# Mutations in a minibinder against the Martelella ApaG domain

The starting design is a 69-residue minibinder that lays two helices across strands and neighbouring loops of its target, the ApaG domain from Martelella.

Target sequence: MLFCARTRDIEVKVEPLFQTDLSRPQDNCYVWSCSVEVINHGDRRICIVARHWHAADEFGLVRDFGDSATVIGQPVLDPGQHFQYRSAGPLKTPSGVMFGHCLMQMEDGELLEIALPGCSLDSPYAGHRMN

Starting design: HLTPLEREIRRYQEMVLVLQGQIDEVNEAMAADPGGPDYADLEARRRELQSEKREKVAKLKALIKENAA

Backbone model:
């Protein structure tokens, strides 16, 4: 399922994909891979300075979701450009949510916080686990 | 230019993070004085915060699913 959010002229699209081969339900390990695309619809160059993803499971345990931001650097997007990356991480329950924000710097030095879309993570095992 | 539902989702996201921060503060206080006179009260407070956080996360998930439908 594709989740989208827009802040001013910046659009973020996220597609969470459950990783059956990496998941171990018997060990309460449910791995997700998320494809993230950032699109600059505006007329100014932006630099993605920081990314903060949070994942919450069915028990309410909140942790920073795996993010390869240190590997991908701080990408620069000219008007009309796209940037795409992949992030991965486990949950301890069959379902959960993701959300977060991204800090961007505009070419004039202005800092802008944009929302990453809220995502519902529903593995094939969702609905079989009760608290 | 957020819809009412999108604003509610953002509000619940913030509540979850605030509750997590409060739990972190309680955990720090318990770690700083193990066996101190306030330990039992701090444990009770942590249980309350964890329960509230779990409830907000469940609502947040429901709101996100509603918005995607």
């Amino acid at each position: 399922m594709l989740f989208c959010a827009r802040t001013r002229d910046i659009e973020v699209k996220v597609e969470p994909l459950f990783q059956t081969d990496l998941s171990r339900p018997q060990d309460n390990c449910y791995v997700w891979s998320c494809s993230v695309e950032v699109i600059n619809h505006g007329d100014r160059r932006i630099c993605i300075v920081a990314r903060h993803w949070h994942a919450a499971d069915e028990f309410g345990l909140v942790r920073d979701f795996g993010d390869s931001a240190t590997v991908i650097g701080q990408p620069v997007l000219d008007p009309g450009q796209h940037f795409q990356y992949r992030s991965a991480g486990p949950l301890k329950t069959p379902s959960g949510v993701m959300f977060g924000h991204c800090l961007m710097q505009m070419e004039d030095g202005e800092l802008l916080e944009i929302a990453l879309p809220g995502c519902s993570l529903d593995s094939p095992y969702a609905g079989h686990r009760m608290n | 230019h957020l819809t009412p539902l999108e604003r509610e989702i953002r509000r619940y996201q913030e509540m979850v993070l605030v509750l997590q921060g409060q739990i972190d503060e309680v955990n720090e206080a318990m770690a700083a004085d193990p066996g101190g006179p306030d330990y039992a009260d701090l444990e009770a407070r942590r249980r309350e915060l964890q329960s509230e956080k779990r409830e907000k996360v469940a609502k947040l998930k429901a709101l996100i699913k509603e918005n995607a439908a």

On binder helix 1, Q13, V16 and L17 gather around target F99, and L17 also meets target H54. Helix 2 runs from K53 and R54, at the target's F59–G60 loop, past V57, L60 and I64 on the strands, to A68 at target F3. Binder K61 and K65 form salt bridges with target D122. All structures and binding changes here come from computer prediction, and none is measured.

Round 1. Q13E + E28A changes helix 1 of the starting design, where Q13 rests on target F99 and E28 has no lasting target contact. The predicted affinity flag is up, and the pair becomes the baseline. E13 still rests on F99, and A28 stays clear of the target. The contacts do not explain the gain, and neither mutation can be credited separately.

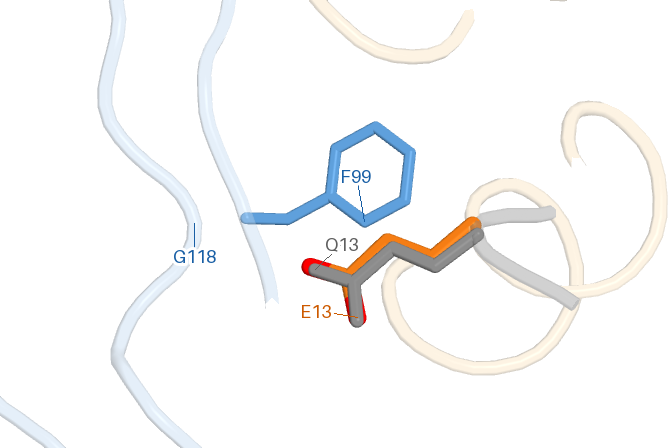
Q13E near target F99 and G118, with the old side chain gray, the new one orange and target residues blue. Throughout, dashed lines are the polar contacts of just the one model drawn; the text counts only contacts that most of the models share.

Round 2. K61H replaces a lysine that lies against target V97, forms a salt bridge with D122, and hydrogen bonds to S120 and the backbone of G96 and L121. On this target it is a probable improvement in the model, and it joins the baseline. H61 sits against V97 and S120 and hydrogen bonds to D122. Binder K53 and K65 gain packing against target V62 and D122 respectively, while binder A68 leaves target F3. A compact ring that combines packing with a hydrogen bond may suit this partly polar site.

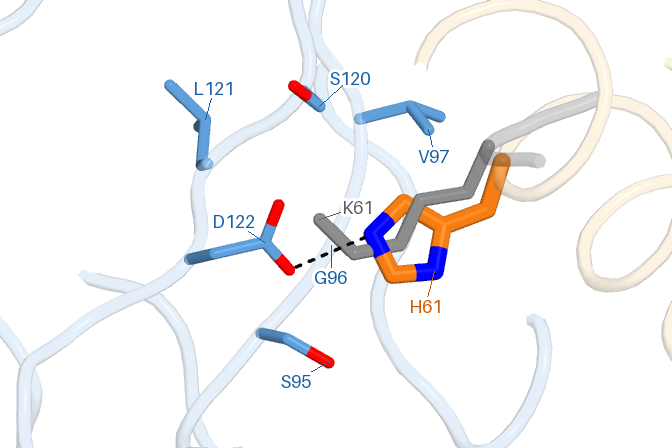
K61H among target G96, V97, S120, L121 and D122.

Round 3. R10A + A68L alters an arginine that only grazes target A115 and an alanine that touches target M1. This binder is predicted to hold the target about as tightly as the baseline, which stays. A10 loses steady contact, L68 reaches target F3 as well as M1, and binder H61 comes off target S120. These peripheral changes may matter little, or may cancel.

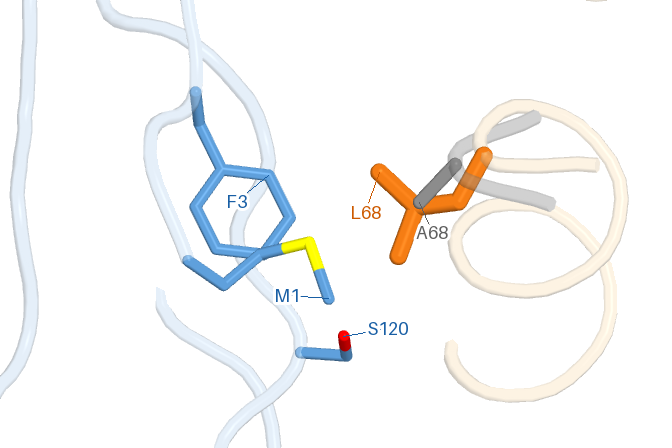
A68L beside target M1, F3 and S120.

Round 4. K53R + H61K changes K53, which contacts target G60 and V62 and hydrogen bonds to the G60 backbone, and H61, which meets target V97, S120 and D122. The pair tends to leave computed binding alone and is not kept. R53 retains the G60 contacts but not V62, and K61 recovers its original hydrogen bonds and salt bridge. Since undoing round 2 costs nothing evident here, R53 may compensate, or histidine's advantage may depend on its surroundings.

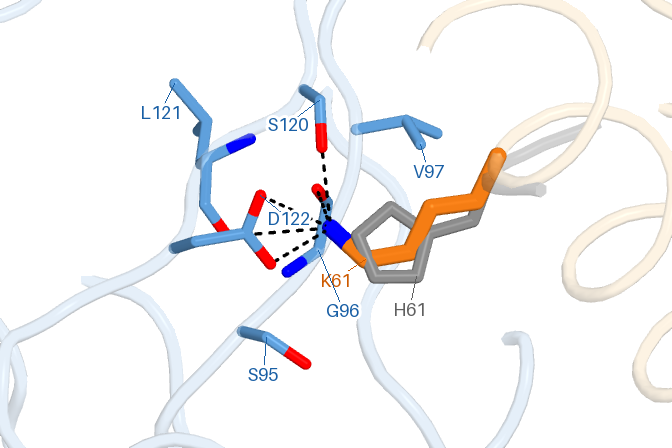
H61K among target G96, V97, S120, L121 and D122.

Round 5. L17A + R54Y shortens the leucine lying on target H54 and F99 and replaces the arginine against target F59. The predicted affinity flag is sharply down, and the baseline stands. A17 has no steady hold on the target, while Y54 touches target E58 and F59. Lost hydrophobic packing at binder position 17 is a likely cause, though the tyrosine may contribute.

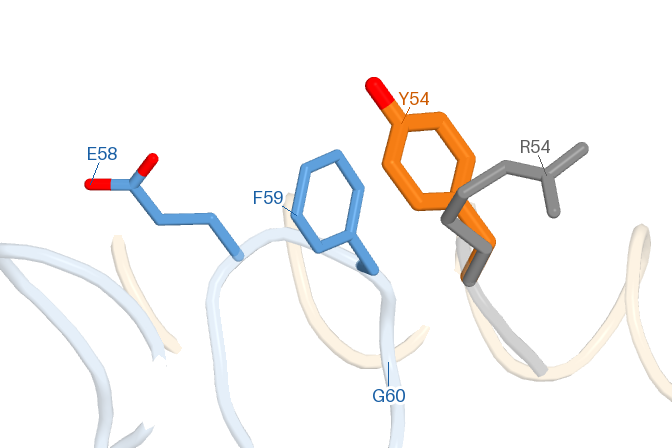
R54Y beside target E58, F59 and G60.

Round 6. L17F alone puts an aromatic ring in place of the leucine on target H54 and F99. The modelled effect on binding is a large impairment, so it is dropped. F17 keeps H54 but loses F99. Binder K53 also slips off target V62, while binder A68 gains target F3. The larger, flatter side chain probably fits poorly in the space that leucine fills, so hydrophobicity alone seems insufficient.

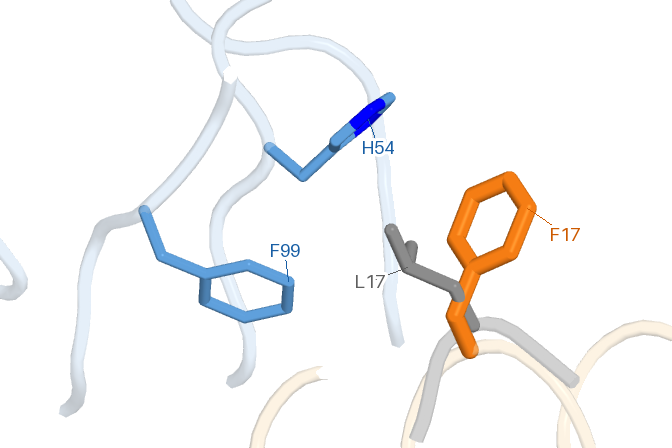
L17F beside target H54 and F99.

Round 7. R54M + K65H replaces the arginine on target F59 and the lysine that lies against target D122 in a salt bridge. This binder is expected to hold the target more loosely and is set aside. M54 still touches F59. H65 hydrogen bonds to D122 and leans on target S120, which binder H61 no longer does. Histidine is mostly uncharged at neutral pH, so the lost charge pairing may be the cost, but the mutations are not separated.

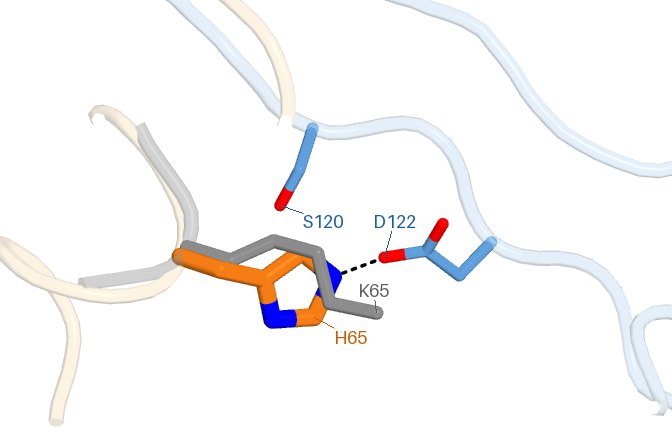
K65H beside target S120 and D122.

Round 8. Consider L17Q + H61Y, which changes the leucine on target H54 and F99 and the histidine at target V97, S120 and D122. It tends to worsen predicted binding, and the baseline stays. Q17 keeps its neighbours and adds a hydrogen bond to H54. Y61 keeps the histidine's partners and extends to target M130. The extra contacts may not repay the cost of placing a polar amide at a hydrophobic site, or the tyrosine may be too bulky.

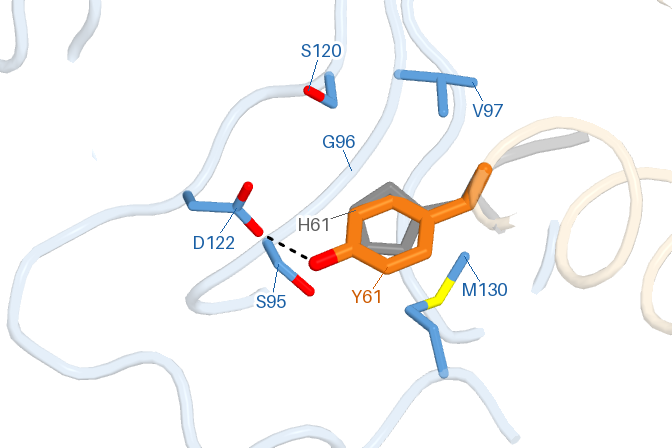
H61Y among target V97, S120, D122 and M130.

Round 9. R54K + L60M makes conservative swaps at the arginine on target F59 and the leucine on target V97 and F99. The predicted affinity flag is flat, and neither is carried forward. K54 stays on F59, while M60 keeps only F99. Binder V16 loses F99, and binder H61 gains target G96. Similar side chains appear tolerable here, at least together.

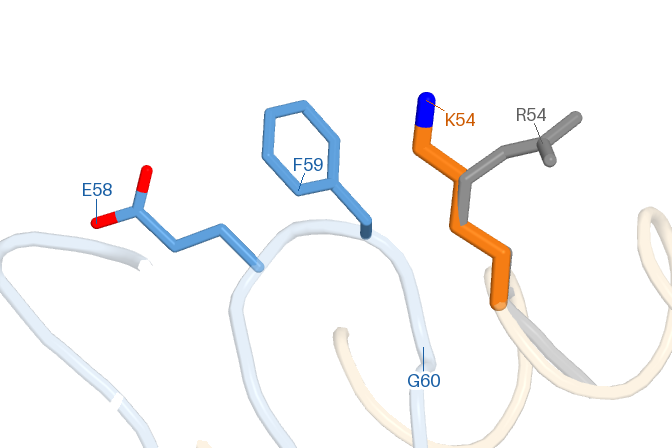
R54K beside target E58, F59 and G60.

Round 10. E13R + L17F reverses the charge of the glutamate on target F99 and enlarges the leucine on target H54 and F99. On this target the prediction is a severe impairment, and the pair is dropped. R13 and F17 keep those partners, but binder V16 loses F99 and binder K53 loses target V62. L17F alone carries a large penalty in round 6, so it could account for this one, leaving the effect of E13R unclear.

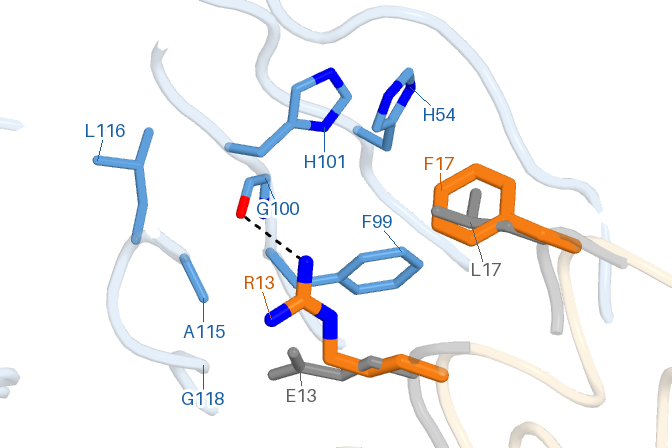
E13R + L17F with target residues including H54, F99, H101 and A115.

Round 11. R54P puts proline into helix 2, replacing the arginine against target F59. This binder is predicted to bind much like the baseline, which is retained. P54 still touches F59, though binder K53 loses target V62. Proline usually strains a helix, so this tolerance deserves caution, but it suggests that the arginine's charge and reach add little.

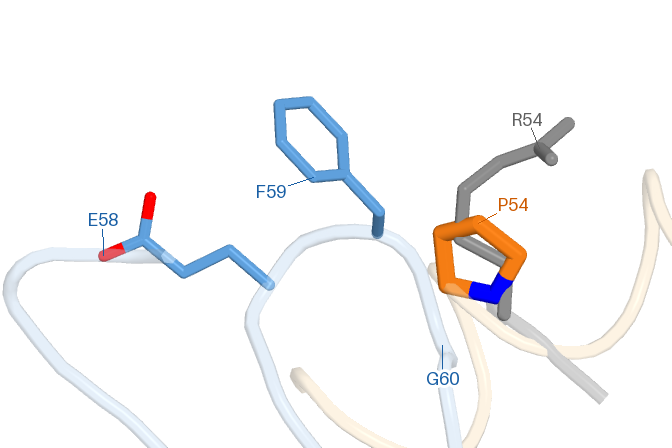
R54P beside target E58, F59 and G60.

Round 12. Consider A29Q, at a helix 1 alanine that makes no regular contact with the target. It tends to leave modelled binding unchanged and is not adopted. Q29 also stays out of the interface, which probably explains why its added length and polarity make so little difference.

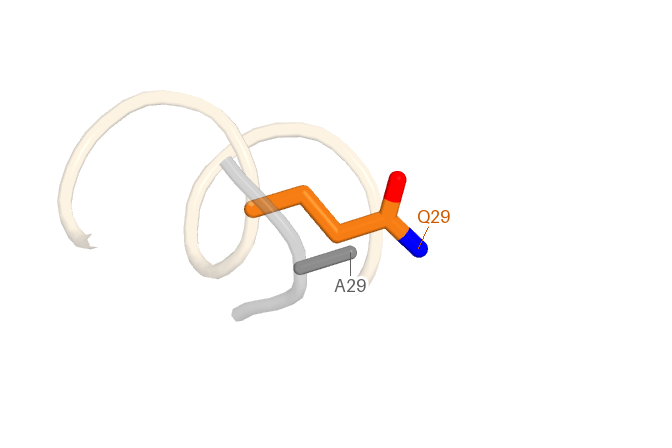
A29Q, with no target residue near enough to be drawn.

Round 13. R10Y + L17M replaces the arginine that brushes target A115 and the leucine on target H54 and F99. The predicted affinity flag is down, so the baseline holds. Y10 settles against A115, and M17 adds target V62 to the leucine's partners. Flexible methionine may fill the site less snugly than branched leucine, or the tyrosine may be responsible. The contacts do not decide between them.

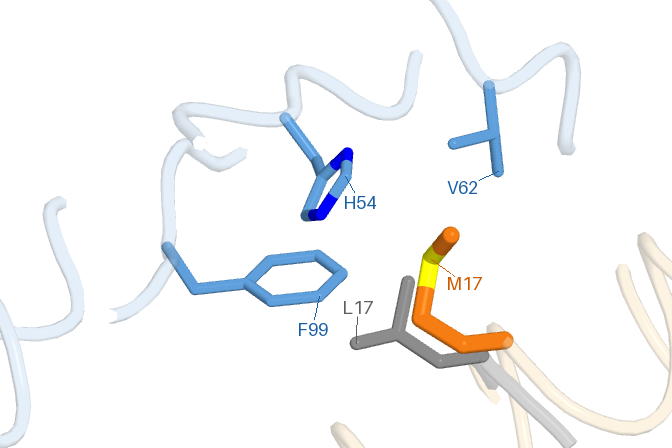
L17M among target H54, V62 and F99.

Round 14. E13L + I64E changes the glutamate on target F99 and the isoleucine nestled among target F3, V97, G118, C119 and S120. The computed effect on binding is a large impairment, and the pair is discarded. The binder can no longer be placed reliably, so no new contacts can be described. A negative charge in the isoleucine's largely nonpolar site is the likely problem, though this round alone cannot show that.

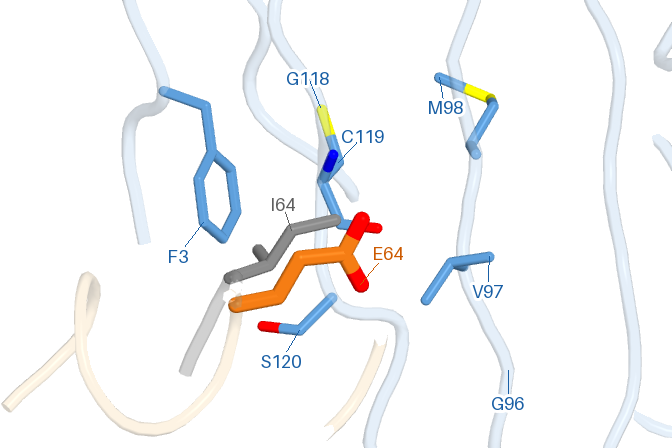
I64E laid onto the earlier design's pose, near target F3, V97, G118, C119 and S120.

Round 15. I64E alone replaces the same isoleucine, which sits on target F3, V97 and the G118–S120 stretch. This binder is predicted to hold the target far more loosely and is not kept. Its position on the target is again uncertain, so I64E is sufficient for that result without E13L. Glutamate probably both sacrifices hydrophobic packing and resists being shut away from water.

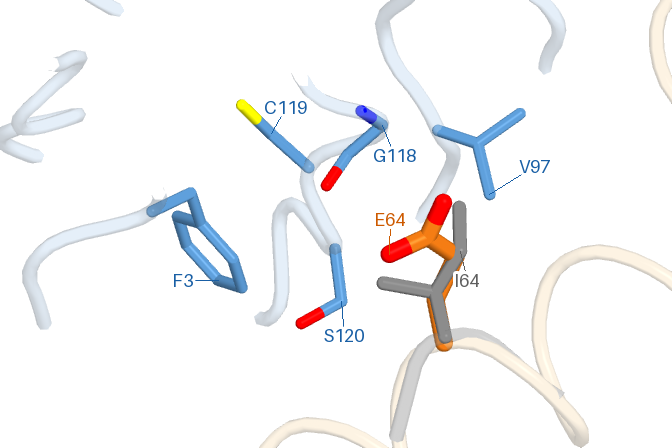
I64E alone, overlaid on the earlier design's pose, with target F3, V97, G118, C119 and S120.

Round 16. Consider R10Y + V16L, which changes the arginine skimming target A115 and the valine on target F99. It tends to worsen predicted binding greatly, and the baseline stays. Y10 rests on A115 and L16 on F99, so the contacts offer no clear explanation. The longer leucine might crowd the cluster around F99, but R10Y is also present in the weaker design of round 13 and may share the blame.

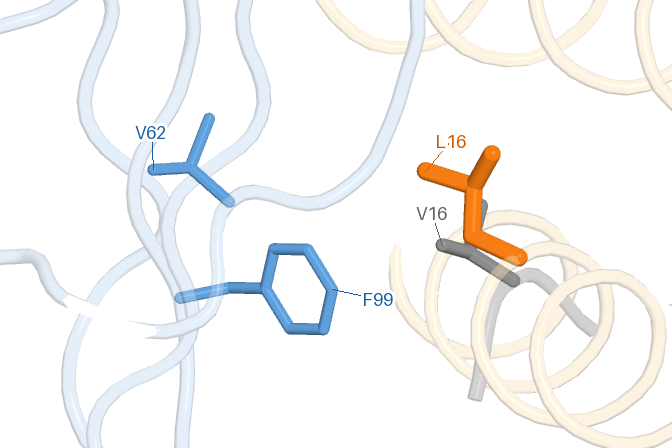
V16L beside target V62 and F99.

Round 17. G21A + K53Q changes a helix 1 glycine with no steady target contact and the lysine that touches target G60 and V62 and hydrogen bonds to the G60 backbone. The predicted affinity flag is up, and both mutations are kept. A21 stays off the target, Q53 retains only the packing on G60, and binder K65 loses its packing on target D122 while keeping the salt bridge. The contacts do not account for the gain. Alanine favors helices more than glycine does and may steady helix 1, but neither mutation is tested alone.

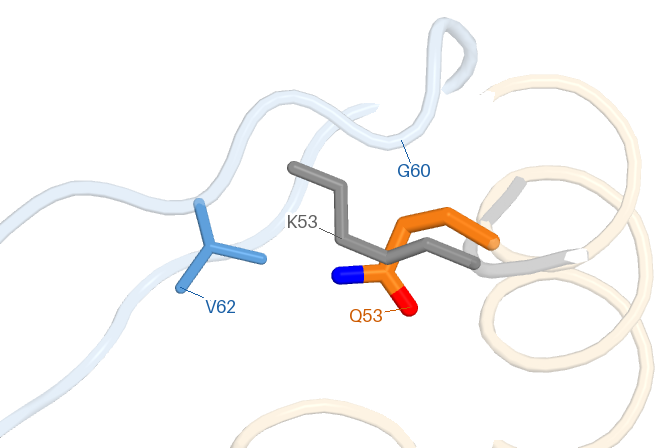
K53Q beside target G60 and V62.

The best design overall is the round 17 baseline, carrying Q13E + G21A + E28A + K53Q + K61H. It is predicted to bind far better than the starting design, and its interface is modelled with confidence.

Final design: HLTPLEREIRRYEEMVLVLQAQIDEVNAAMAADPGGPDYADLEARRRELQSEQREKVAKLHALIKENAA

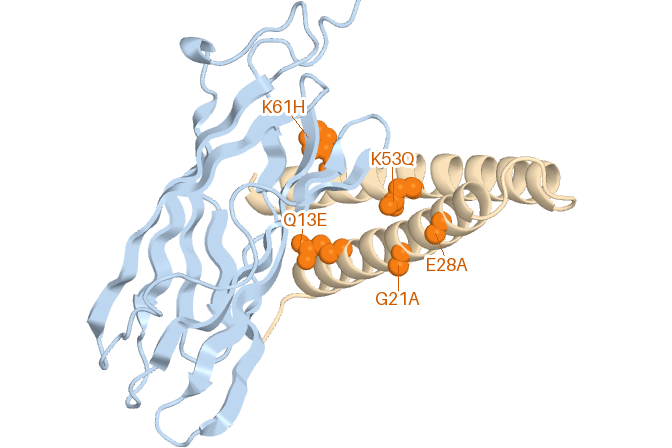
The whole final complex, with the target pale blue, the binder pale orange and side chains that differ from the start as orange spheres.

For this target, the predictions favor closely fitted aliphatic side chains on the strands. The clearest cases are binder L17, against target H54 and F99, and binder I64, among target F3, V97 and G118–S120. Phenylalanine at 17 and glutamate at 64 are each very costly alone. Designs with alanine, glutamine or methionine at 17, leucine at 16 or tyrosine at 10 also fare worse, though always as part of a pair. Binder V16 and L60 complete the hydrophobic cluster around target F99.

Near target S120 and D122, the favored arrangement is histidine at binder position 61 for packing and a hydrogen bond, with lysine at 65 for a salt bridge. Binder positions 29 and 54 look more forgiving, and 53 does not need a positive charge, at least alongside A21. Added contacts alone do not reliably improve predicted binding, so the predictions favor preserving the fit around target F99 and keeping negative charge out of the site that binder I64 fills.